The target is a DUF2934 domain-containing protein from Nostocales.

Target sequence: MMPYDIVMCPGENCPIKQECYRFTAEILGRQDFFGTAPYSLTTNFCDYFISNRPDENQIRLKAYQIWQQAGYPDGKSVEHWLQAEKELM

Starting minibinder sequence: SLSREEAIKKIAKKVNELTAENKAEAKKNGLSKETMRKYAEELADRIRDAVDETLADEDSEIADSVREFFDDMLPFILMVFLANLLLN

Here is the predicted structure of the unmutated complex.
């Protein structure tokens, strides 16, 4: 998803802004923004939240590739998963 | 109390140990479809127990977040476990 395709967020008074793609994504040009952050302080929820973390299926495929490239080692599955997350961020 | 990152690192060390232990035990008992399924299911149960034990005294938000992280990872862990039984 490219930033051009979505409305970005100024993040003010939003407690979850650091986990939200609309706030953390790099801005590469002209970009539409919400006028104010749409996070609801009364419900503690945001209908427009988009996670900035990679998808679980992408992480799994990448972790499998890392494990294969390392020669199928035992006992490092969590490390391969964490490396996959890092590479996809 | 443990941060999310500290809890993940602590549990990761245990997961890696449990995976190696279950692989060794599975090889002692012969590799069949039933044996491999049995030890993969046991590994999953042991990992869930290790997560719960490590998080027993932690704040519920941290505990839920870390549990979800390992639940997402569990299929990959089991797939690596099963593949390594066949490759080695």
């Amino acid at each position: 998803m490219m930033p051009y395709d979505i409305v970005m967020c100024p993040g003010e008074n939003c407690p979850i802004k650091q986990e939200c793609y609309r706030f953390t994504a790099e801005i590469l040009g002209r970009q539409d923004f919400f006028g104010t952050a749409p996070y609801s302080l009364t419900t503690n929820f945001c209908d427009y939240f988009i996670s900035n973390r990679p998808d679980e299926n992408q992480i799994r495929l990448k972790a499998y590739q890392i494990w294969q490239q390392a020669g199928y080692p035992d006992g490092k599955s969590v490390e391969h998963w964490l490396q996959a997350e890092k590479e996809l961020m | 109390s443990l941060s999310r990152e500290e809890a993940i690192k602590k549990i990761a060390k245990k997961v890696n140990e449990l995976t190696a232990e279950n692989k060794a035990e599975a090889k002692k008992n012969g590799l069949s479809k039933e044996t491999m399924r049995k030890y993969a299911e046991e590994l999953a149960d042991r990992i869930r127990d290790a997560v719960d034990e490590t998080l027993a005294d932690e704040d519920s938000e941290i505990a839920d977040s870390v549990r979800e992280f390992f639940d997402d990872m569990l299929p990959f862990i089991l797939m690596v476990f099963l593949a390594n039984l066949l490759l080695n």

All structures and binding effects described here are computed predictions, not measurements.

## Variant 1: positions 20 and 84

Binder A20, in helix 1, has no steady target contact, while N84, in helix 3, lies against target D74 and hydrogen bonds to it. What follows from mutating A to K at position 20 and N to H at position 84?

Prediction: Predicted binding is essentially unchanged, and the starting design stays. K20 finds no partner. H84 touches target W67 and D74 and hydrogen bonds to the backbone of target Y72. However, binder K23 and L87 lose their packing against target D74 and Y72, respectively, so gains and losses may cancel.

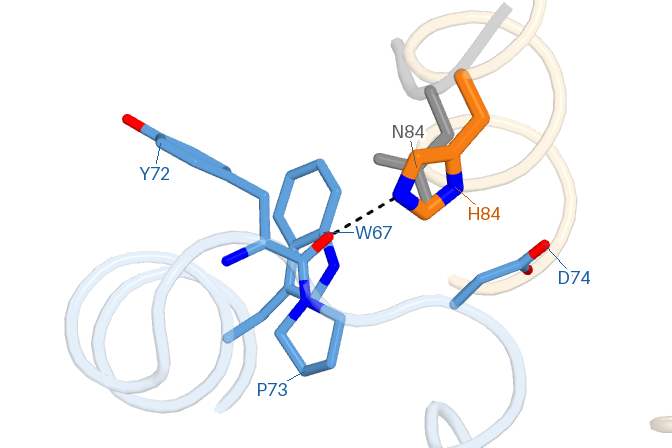
N to H at position 84, with the old side chain in gray, the new one in orange, and target W67, Y72, P73 and D74 in blue. The close-ups each come from a single predicted structure, whose polar contacts are dashed; a bond that most other predictions lack is treated as absent in the text.

## Variant 2: position 80

Binder V80, in helix 3, rests against the indole ring of target W67. How does the design respond to V to Y at position 80?

Prediction: Predicted binding is weaker. The complex cannot be modelled reliably, so the new contacts are unknown. A tyrosine ring may need more room than the compact valine occupies beside target W67.

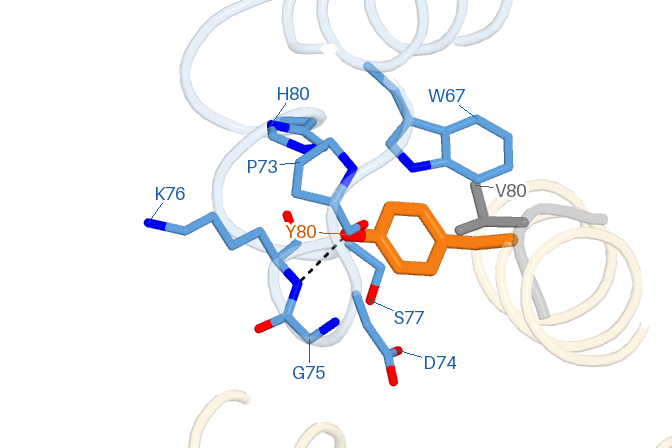
V to Y at position 80, with target residues including W67, S77 and H80.

## Variant 3: positions 16 and 87

Binder N16, in helix 1, touches target G75 and hydrogen bonds to its backbone and to target E79. Binder L87, near the end of helix 3, leans on target Y72. What is the effect of N to L at position 16 with L to Q at position 87?

Prediction: The predicted effect is about neutral, and neither mutation is kept. L16 still touches target G75, but its side chain cannot hydrogen bond, and Q87 only grazes target Y72. Packing also disappears between binder V15 and target V78, and between binder K23 and target D74. The contacts do not explain why these losses cost so little.

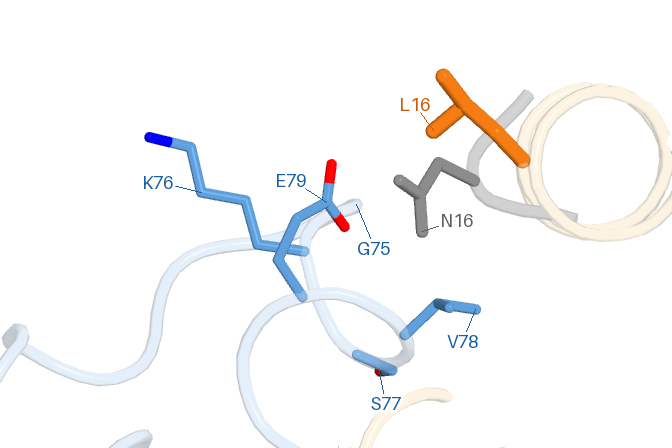
N to L at position 16, beside target G75 through E79.

## Variant 4: position 84

The neutral amide of binder N84 hydrogen bonds to target D74. What happens with N to E at position 84?

Prediction: This mutation reduces predicted binding, and no dependable structure emerges. Glutamate would bring a negative charge close to target D74 and remove a hydrogen bond donor. That reading also fits the tolerance for histidine, which can still donate.

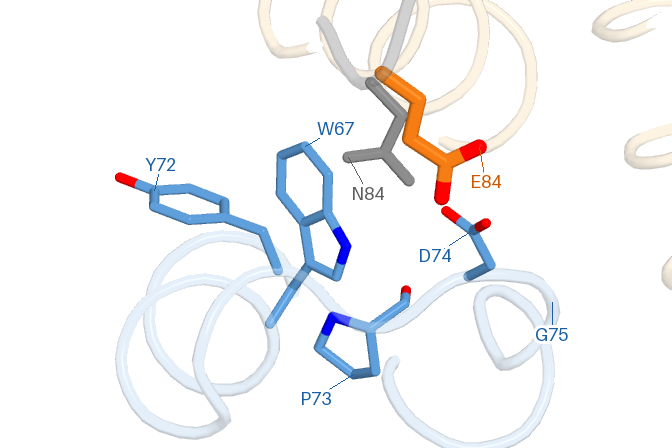
N to E at position 84, with target W67 and Y72 through G75.

## Variant 5: position 70

Binder F70, in helix 3, only brushes target V78. Does F to I at position 70 make a difference?

Prediction: Predicted binding stays about the same, so F70 remains. I70 makes no lasting contact with the target. The ring probably contributes little enough to the interface that another hydrophobic side chain can stand in.

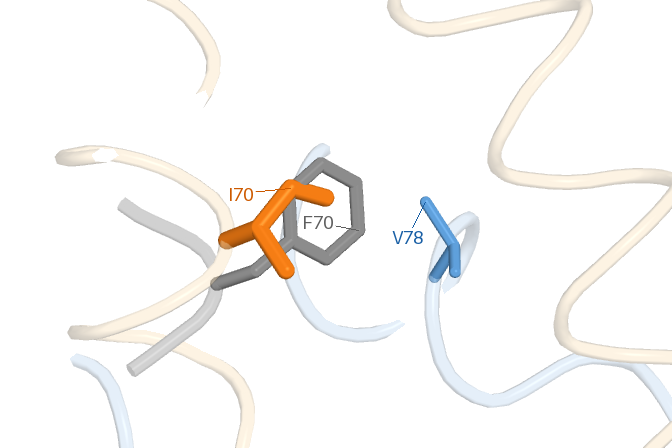
F to I at position 70, shown with target V78.

## Variant 6: positions 76 and 80

Binder F76, in helix 3, nestles among target R60, A63, Y64, S77, H80 and W81. One turn along, binder V80 meets target W67. How do F to Y at position 76 and V to K at position 80 fare?

Prediction: The predicted effect is negative, and the binder's placement is uncertain. Burying either a hydroxyl or a charged amine in this largely aromatic patch could be costly, but the pair does not reveal which matters more.

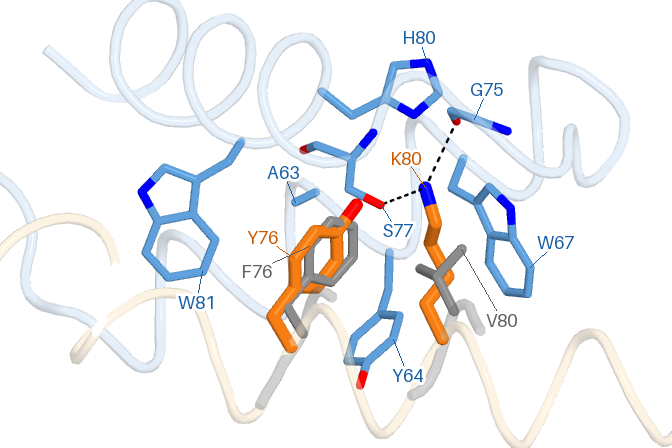
F to Y at position 76 and V to K at position 80, with target residues including Y64, W67, H80 and W81.

## Variant 7: position 80

The short, branched side chain of binder V80 contacts target W67. What does V to M at position 80 do?

Prediction: Methionine gives weaker predicted binding, with no trustworthy view of its contacts. It is hydrophobic, so polarity alone is an unlikely explanation. Tyrosine, lysine and methionine all reach farther than valine, which suggests limited space.

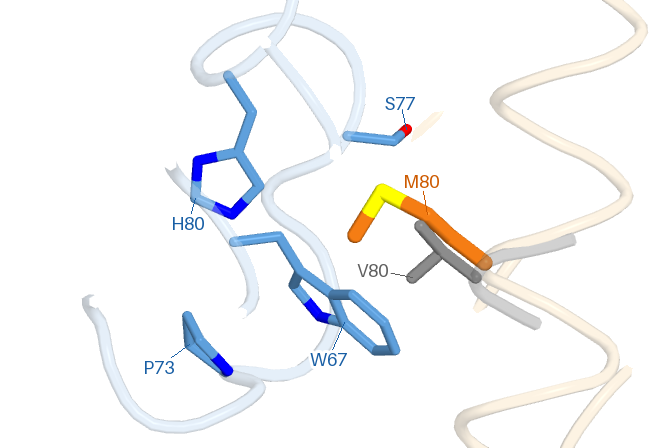
V to M at position 80, among target W67, P73, S77 and H80.

## Variant 8: positions 16 and 73

Binder N16 hydrogen bonds to target G75 and E79, and binder M73, in helix 3, lies against target V78 and W81. What comes of N to V at position 16 together with M to Y at position 73?

Prediction: Predicted binding is reduced, and the new contacts are unresolved. A rigid ring may fit poorly where flexible methionine sits. Valine, which favors helices less than the leucine tolerated earlier, could also contribute.

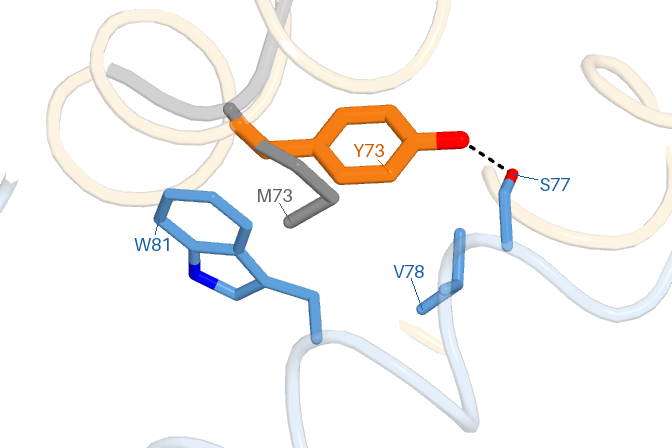
M to Y at position 73, next to target S77, V78 and W81.

## Variant 9: position 12

In helix 1, the methyl group of binder A12 meets target V78. How does A to I at position 12 affect the design?

Prediction: The mutation has a negative predicted effect and leaves the bound arrangement unclear. Alanine probably lets helix 1 approach the target closely, whereas a bulkier side chain would hold the two apart.

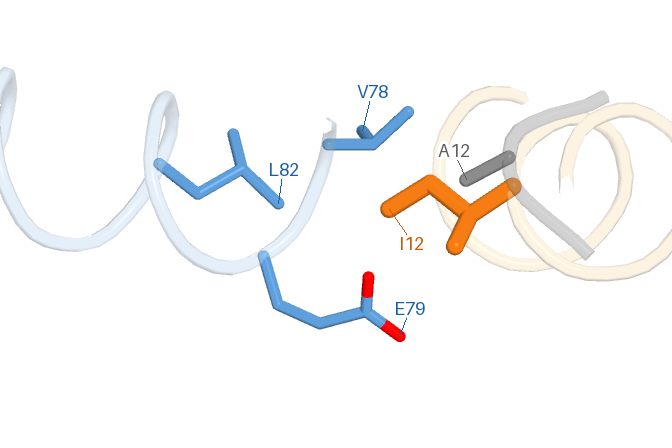
A to I at position 12, with target V78, E79 and L82.

## Variant 10: positions 68 and 79

In helix 3, binder E68 has no regular target partner, and M79 touches target Y64. What results from E to R at position 68 and M to Y at position 79?

Prediction: Predicted binding is stronger, and both mutations carry forward in the best design so far. R68 forms a salt bridge with target E19, while Y79 keeps the contact with target Y64. The new charge pair, the meeting of two aromatic rings, or both may account for the gain.

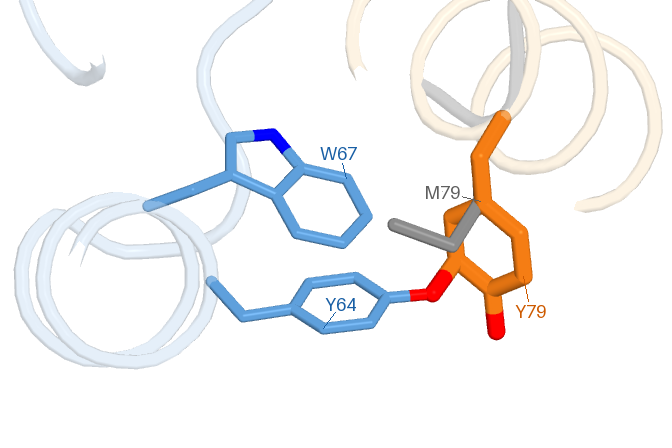
M to Y at position 79, near target Y64 and W67, with the previous binder overlaid on the new pose.

## Variant 11: positions 12 and 65

Binder A12 sits against target V78, while binder S65, in helix 3, makes no consistent target contact. How do A to L at position 12 and S to F at position 65 compare with the best design so far?

Prediction: Predicted binding is much weaker, with no reliable model of the complex. Crowding at target V78 would agree with the isoleucine result, although the large ring at binder position 65 may add a penalty of its own.

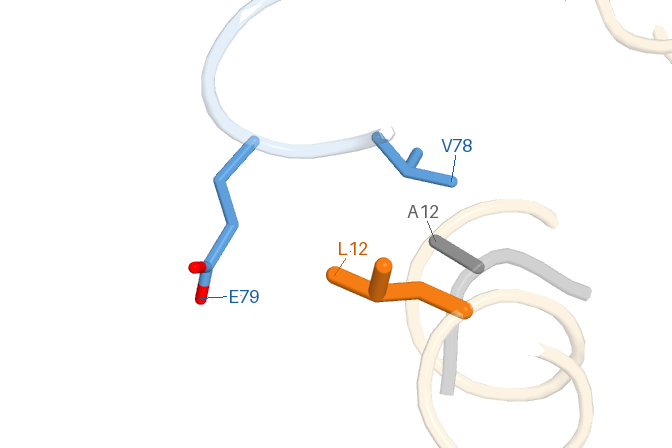
A to L at position 12, beside target V78 and E79.

## Variant 12: positions 72 and 76

Binder D72, in helix 3, touches the like-charged target E56. Binder F76 occupies the pocket that includes target Y64, H80 and W81. What follows from D to V at position 72 and F to K at position 76?

Prediction: The predicted effect is strongly negative, and the binder cannot be placed with confidence. Exchanging a well-enclosed ring for a charged chain probably outweighs any relief from repulsion at target E56, though valine may also be unfavorable.

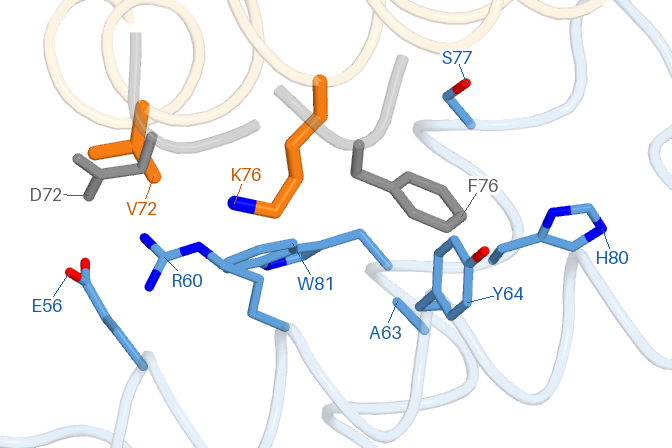
D to V at position 72 and F to K at position 76, with target residues including E56, R60, Y64 and W81.

## Variant 13: positions 68 and 76

Binder R68 pairs with the charge of target E19, and binder F76 is surrounded by target residues including A63, Y64 and W81. What happens with R to W at position 68 and F to Y at position 76?

Prediction: Together they reduce predicted binding, leaving the contacts in doubt. Tryptophan cannot form the salt bridge, and the pocket may lack room for a hydroxyl. Both variants containing Y76 fall behind, but neither tests it alone.

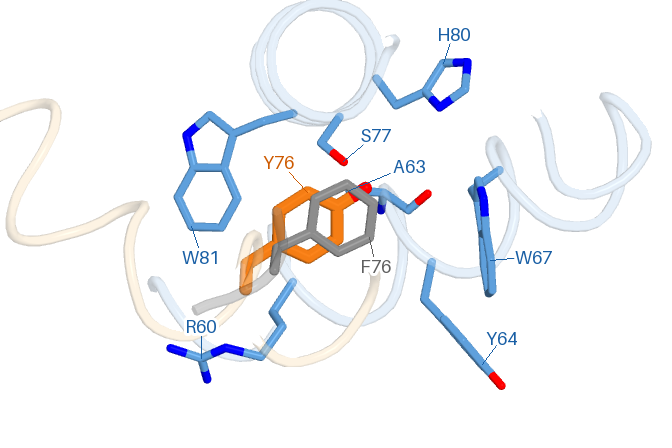
F to Y at position 76, among target residues including A63, Y64, H80 and W81.

## Variant 14: positions 12 and 79

Binder A12 contacts target V78, and binder Y79 rests on target Y64. What is the effect of A to L at position 12 with Y to V at position 79?

Prediction: Predicted binding is sharply reduced, and no clear bound structure results. Leucine may again crowd target V78, while valine may be too short to reach target Y64.

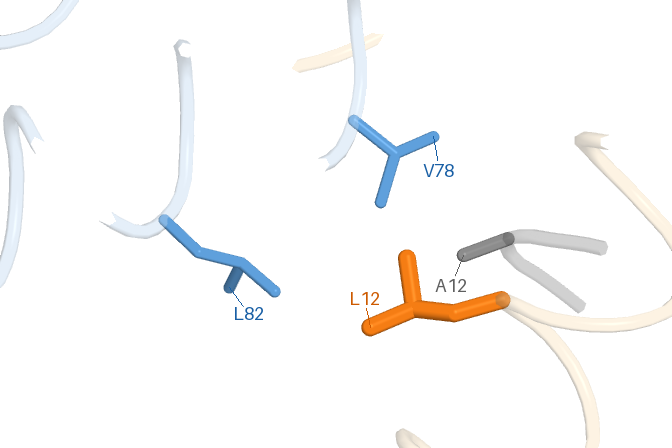
A to L at position 12, shown with target V78 and L82.

## Variant 15: positions 4 and 68

Binder R4, in helix 1, lies near another positive residue, target R53. Binder R68 has its salt bridge to target E19. How do R to E at position 4 and R to N at position 68 fare?

Prediction: The pair weakens predicted binding, and the geometry is too uncertain to assign contacts. Although E4 might attract target R53, removing two positive charges probably makes the binder a poorer match for target E19.

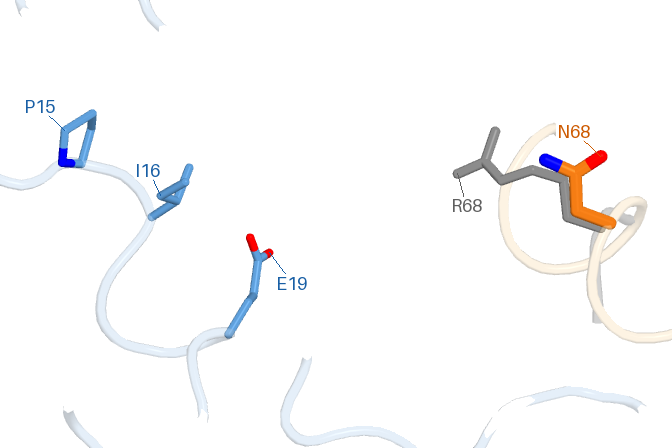
R to N at position 68, with target P15, I16 and E19.

## Variant 16: positions 16 and 87

In the starting structure, binder N16 hydrogen bonds to target G75 and E79, and binder L87 touches target Y72. What comes of N to L at position 16 and L to D at position 87?

Prediction: A large negative effect is predicted, without a dependable structure. L16 is tolerated alongside Q87 in variant 3, so suspicion falls on aspartate, though the parent designs differ. It would replace a hydrophobic contact with a negative charge near the loop carrying target D74.

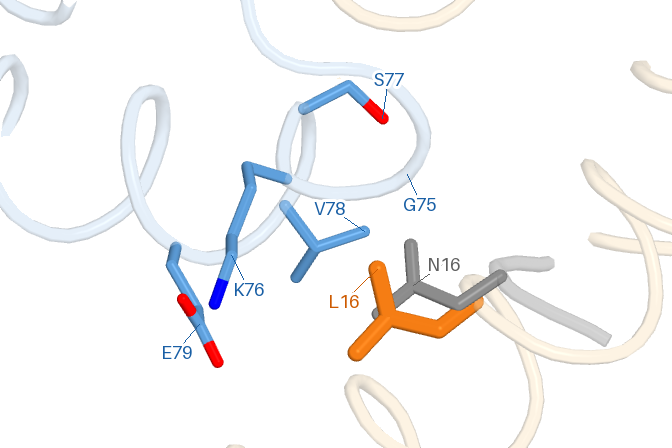
N to L at position 16, alongside target G75 through E79.

## Variant 17: positions 69 and 72

In helix 3, binder F69 lies against target W81 and L82, and binder D72 touches target E56. What results from F to L at position 69 and D to E at position 72?

Prediction: Predicted binding is greatly improved, and both mutations join the best design so far. L69 only skims target W81, L82 and E85. E72 remains against target E56 despite their like charges and now also reaches target W81, while binder M73 gains contact with target L82. The smaller leucine and longer glutamate may let the helix settle more snugly, but their contributions cannot be separated.

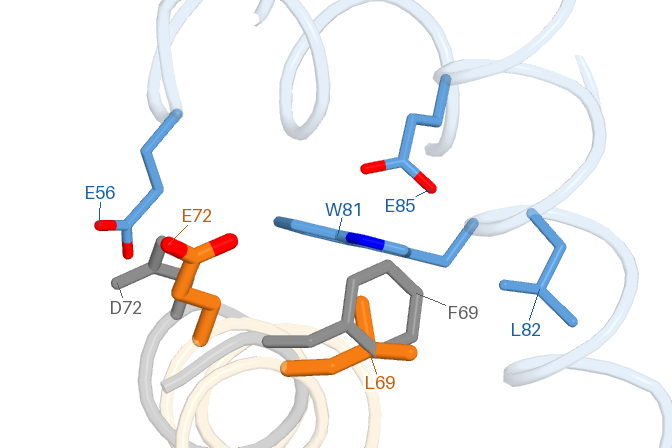
F to L at position 69 and D to E at position 72, with target E56, W81, L82 and E85.

## Variant 18: position 64

Binder D64, early in helix 3, has no steady contact with the target. What does D to R at position 64 do?

Prediction: The predicted effect is positive, and the mutation is kept. R64 and binder loop residue D59 both come to rest on target F45, and binder R4 gains packing and a salt bridge with target E19. Meanwhile, binder N16 loses its packing with target G75, as does binder M73 with target L82. Arginine's long chain and flat end suit an aromatic neighbor and may shift the binder toward this side of the target.

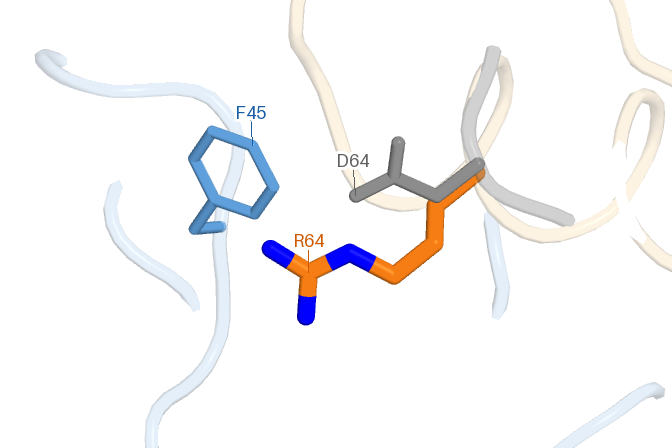
D to R at position 64, beside target F45, with the previous binder overlaid on the new pose.

## The final design

Variant 18 is the best overall, with much stronger predicted binding than the start and a confidently modelled interface. It carries D to R at position 64, E to R at position 68, F to L at position 69, D to E at position 72 and M to Y at position 79.

Final sequence: SLSREEAIKKIAKKVNELTAENKAEAKKNGLSKETMRKYAEELADRIRDAVDETLADEDSEIARSVRRLFDEMLPFILYVFLANLLLN

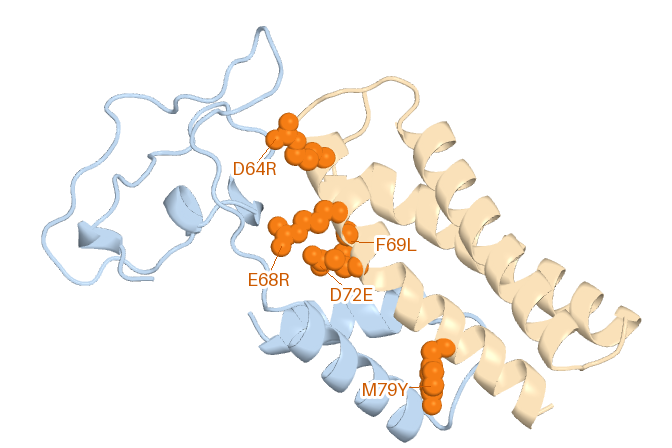
The whole final complex, with the target in pale blue, the binder in pale orange, and side chains that differ from the start as orange spheres.

## What this target wants from a binder

The predictions favor a closely fitted hydrophobic face on helix 3. At its center, binder F76 sits among target A63, Y64, S77, H80 and W81. Around it, flexible M73 meets target V78 and W81, compact V80 and A83 meet target W67, and aromatic Y79 spans target Y64 and W67. Binder L69 and E72 are favored as a pair, and on helix 1 a small A12 suits target V78.

At the edges, the predictions favor arginine at binder position 64 against target F45, and positive charge near target E19, supplied by binder R68 in variant 10 and R4 in the final model. Binder residues 59 to 62 add contacts around target I16, N44 and F45. At the other end, binder K23 pairs with target D74, position 84 accepts asparagine or histidine, and L87 covers target Y72.

The predictions argue against larger side chains at binder positions 12 and 80 and a negative charge at 84. Aspartate at 87, tyrosine at 73, and tyrosine or lysine at 76 also look best avoided, though that evidence comes only from paired mutations.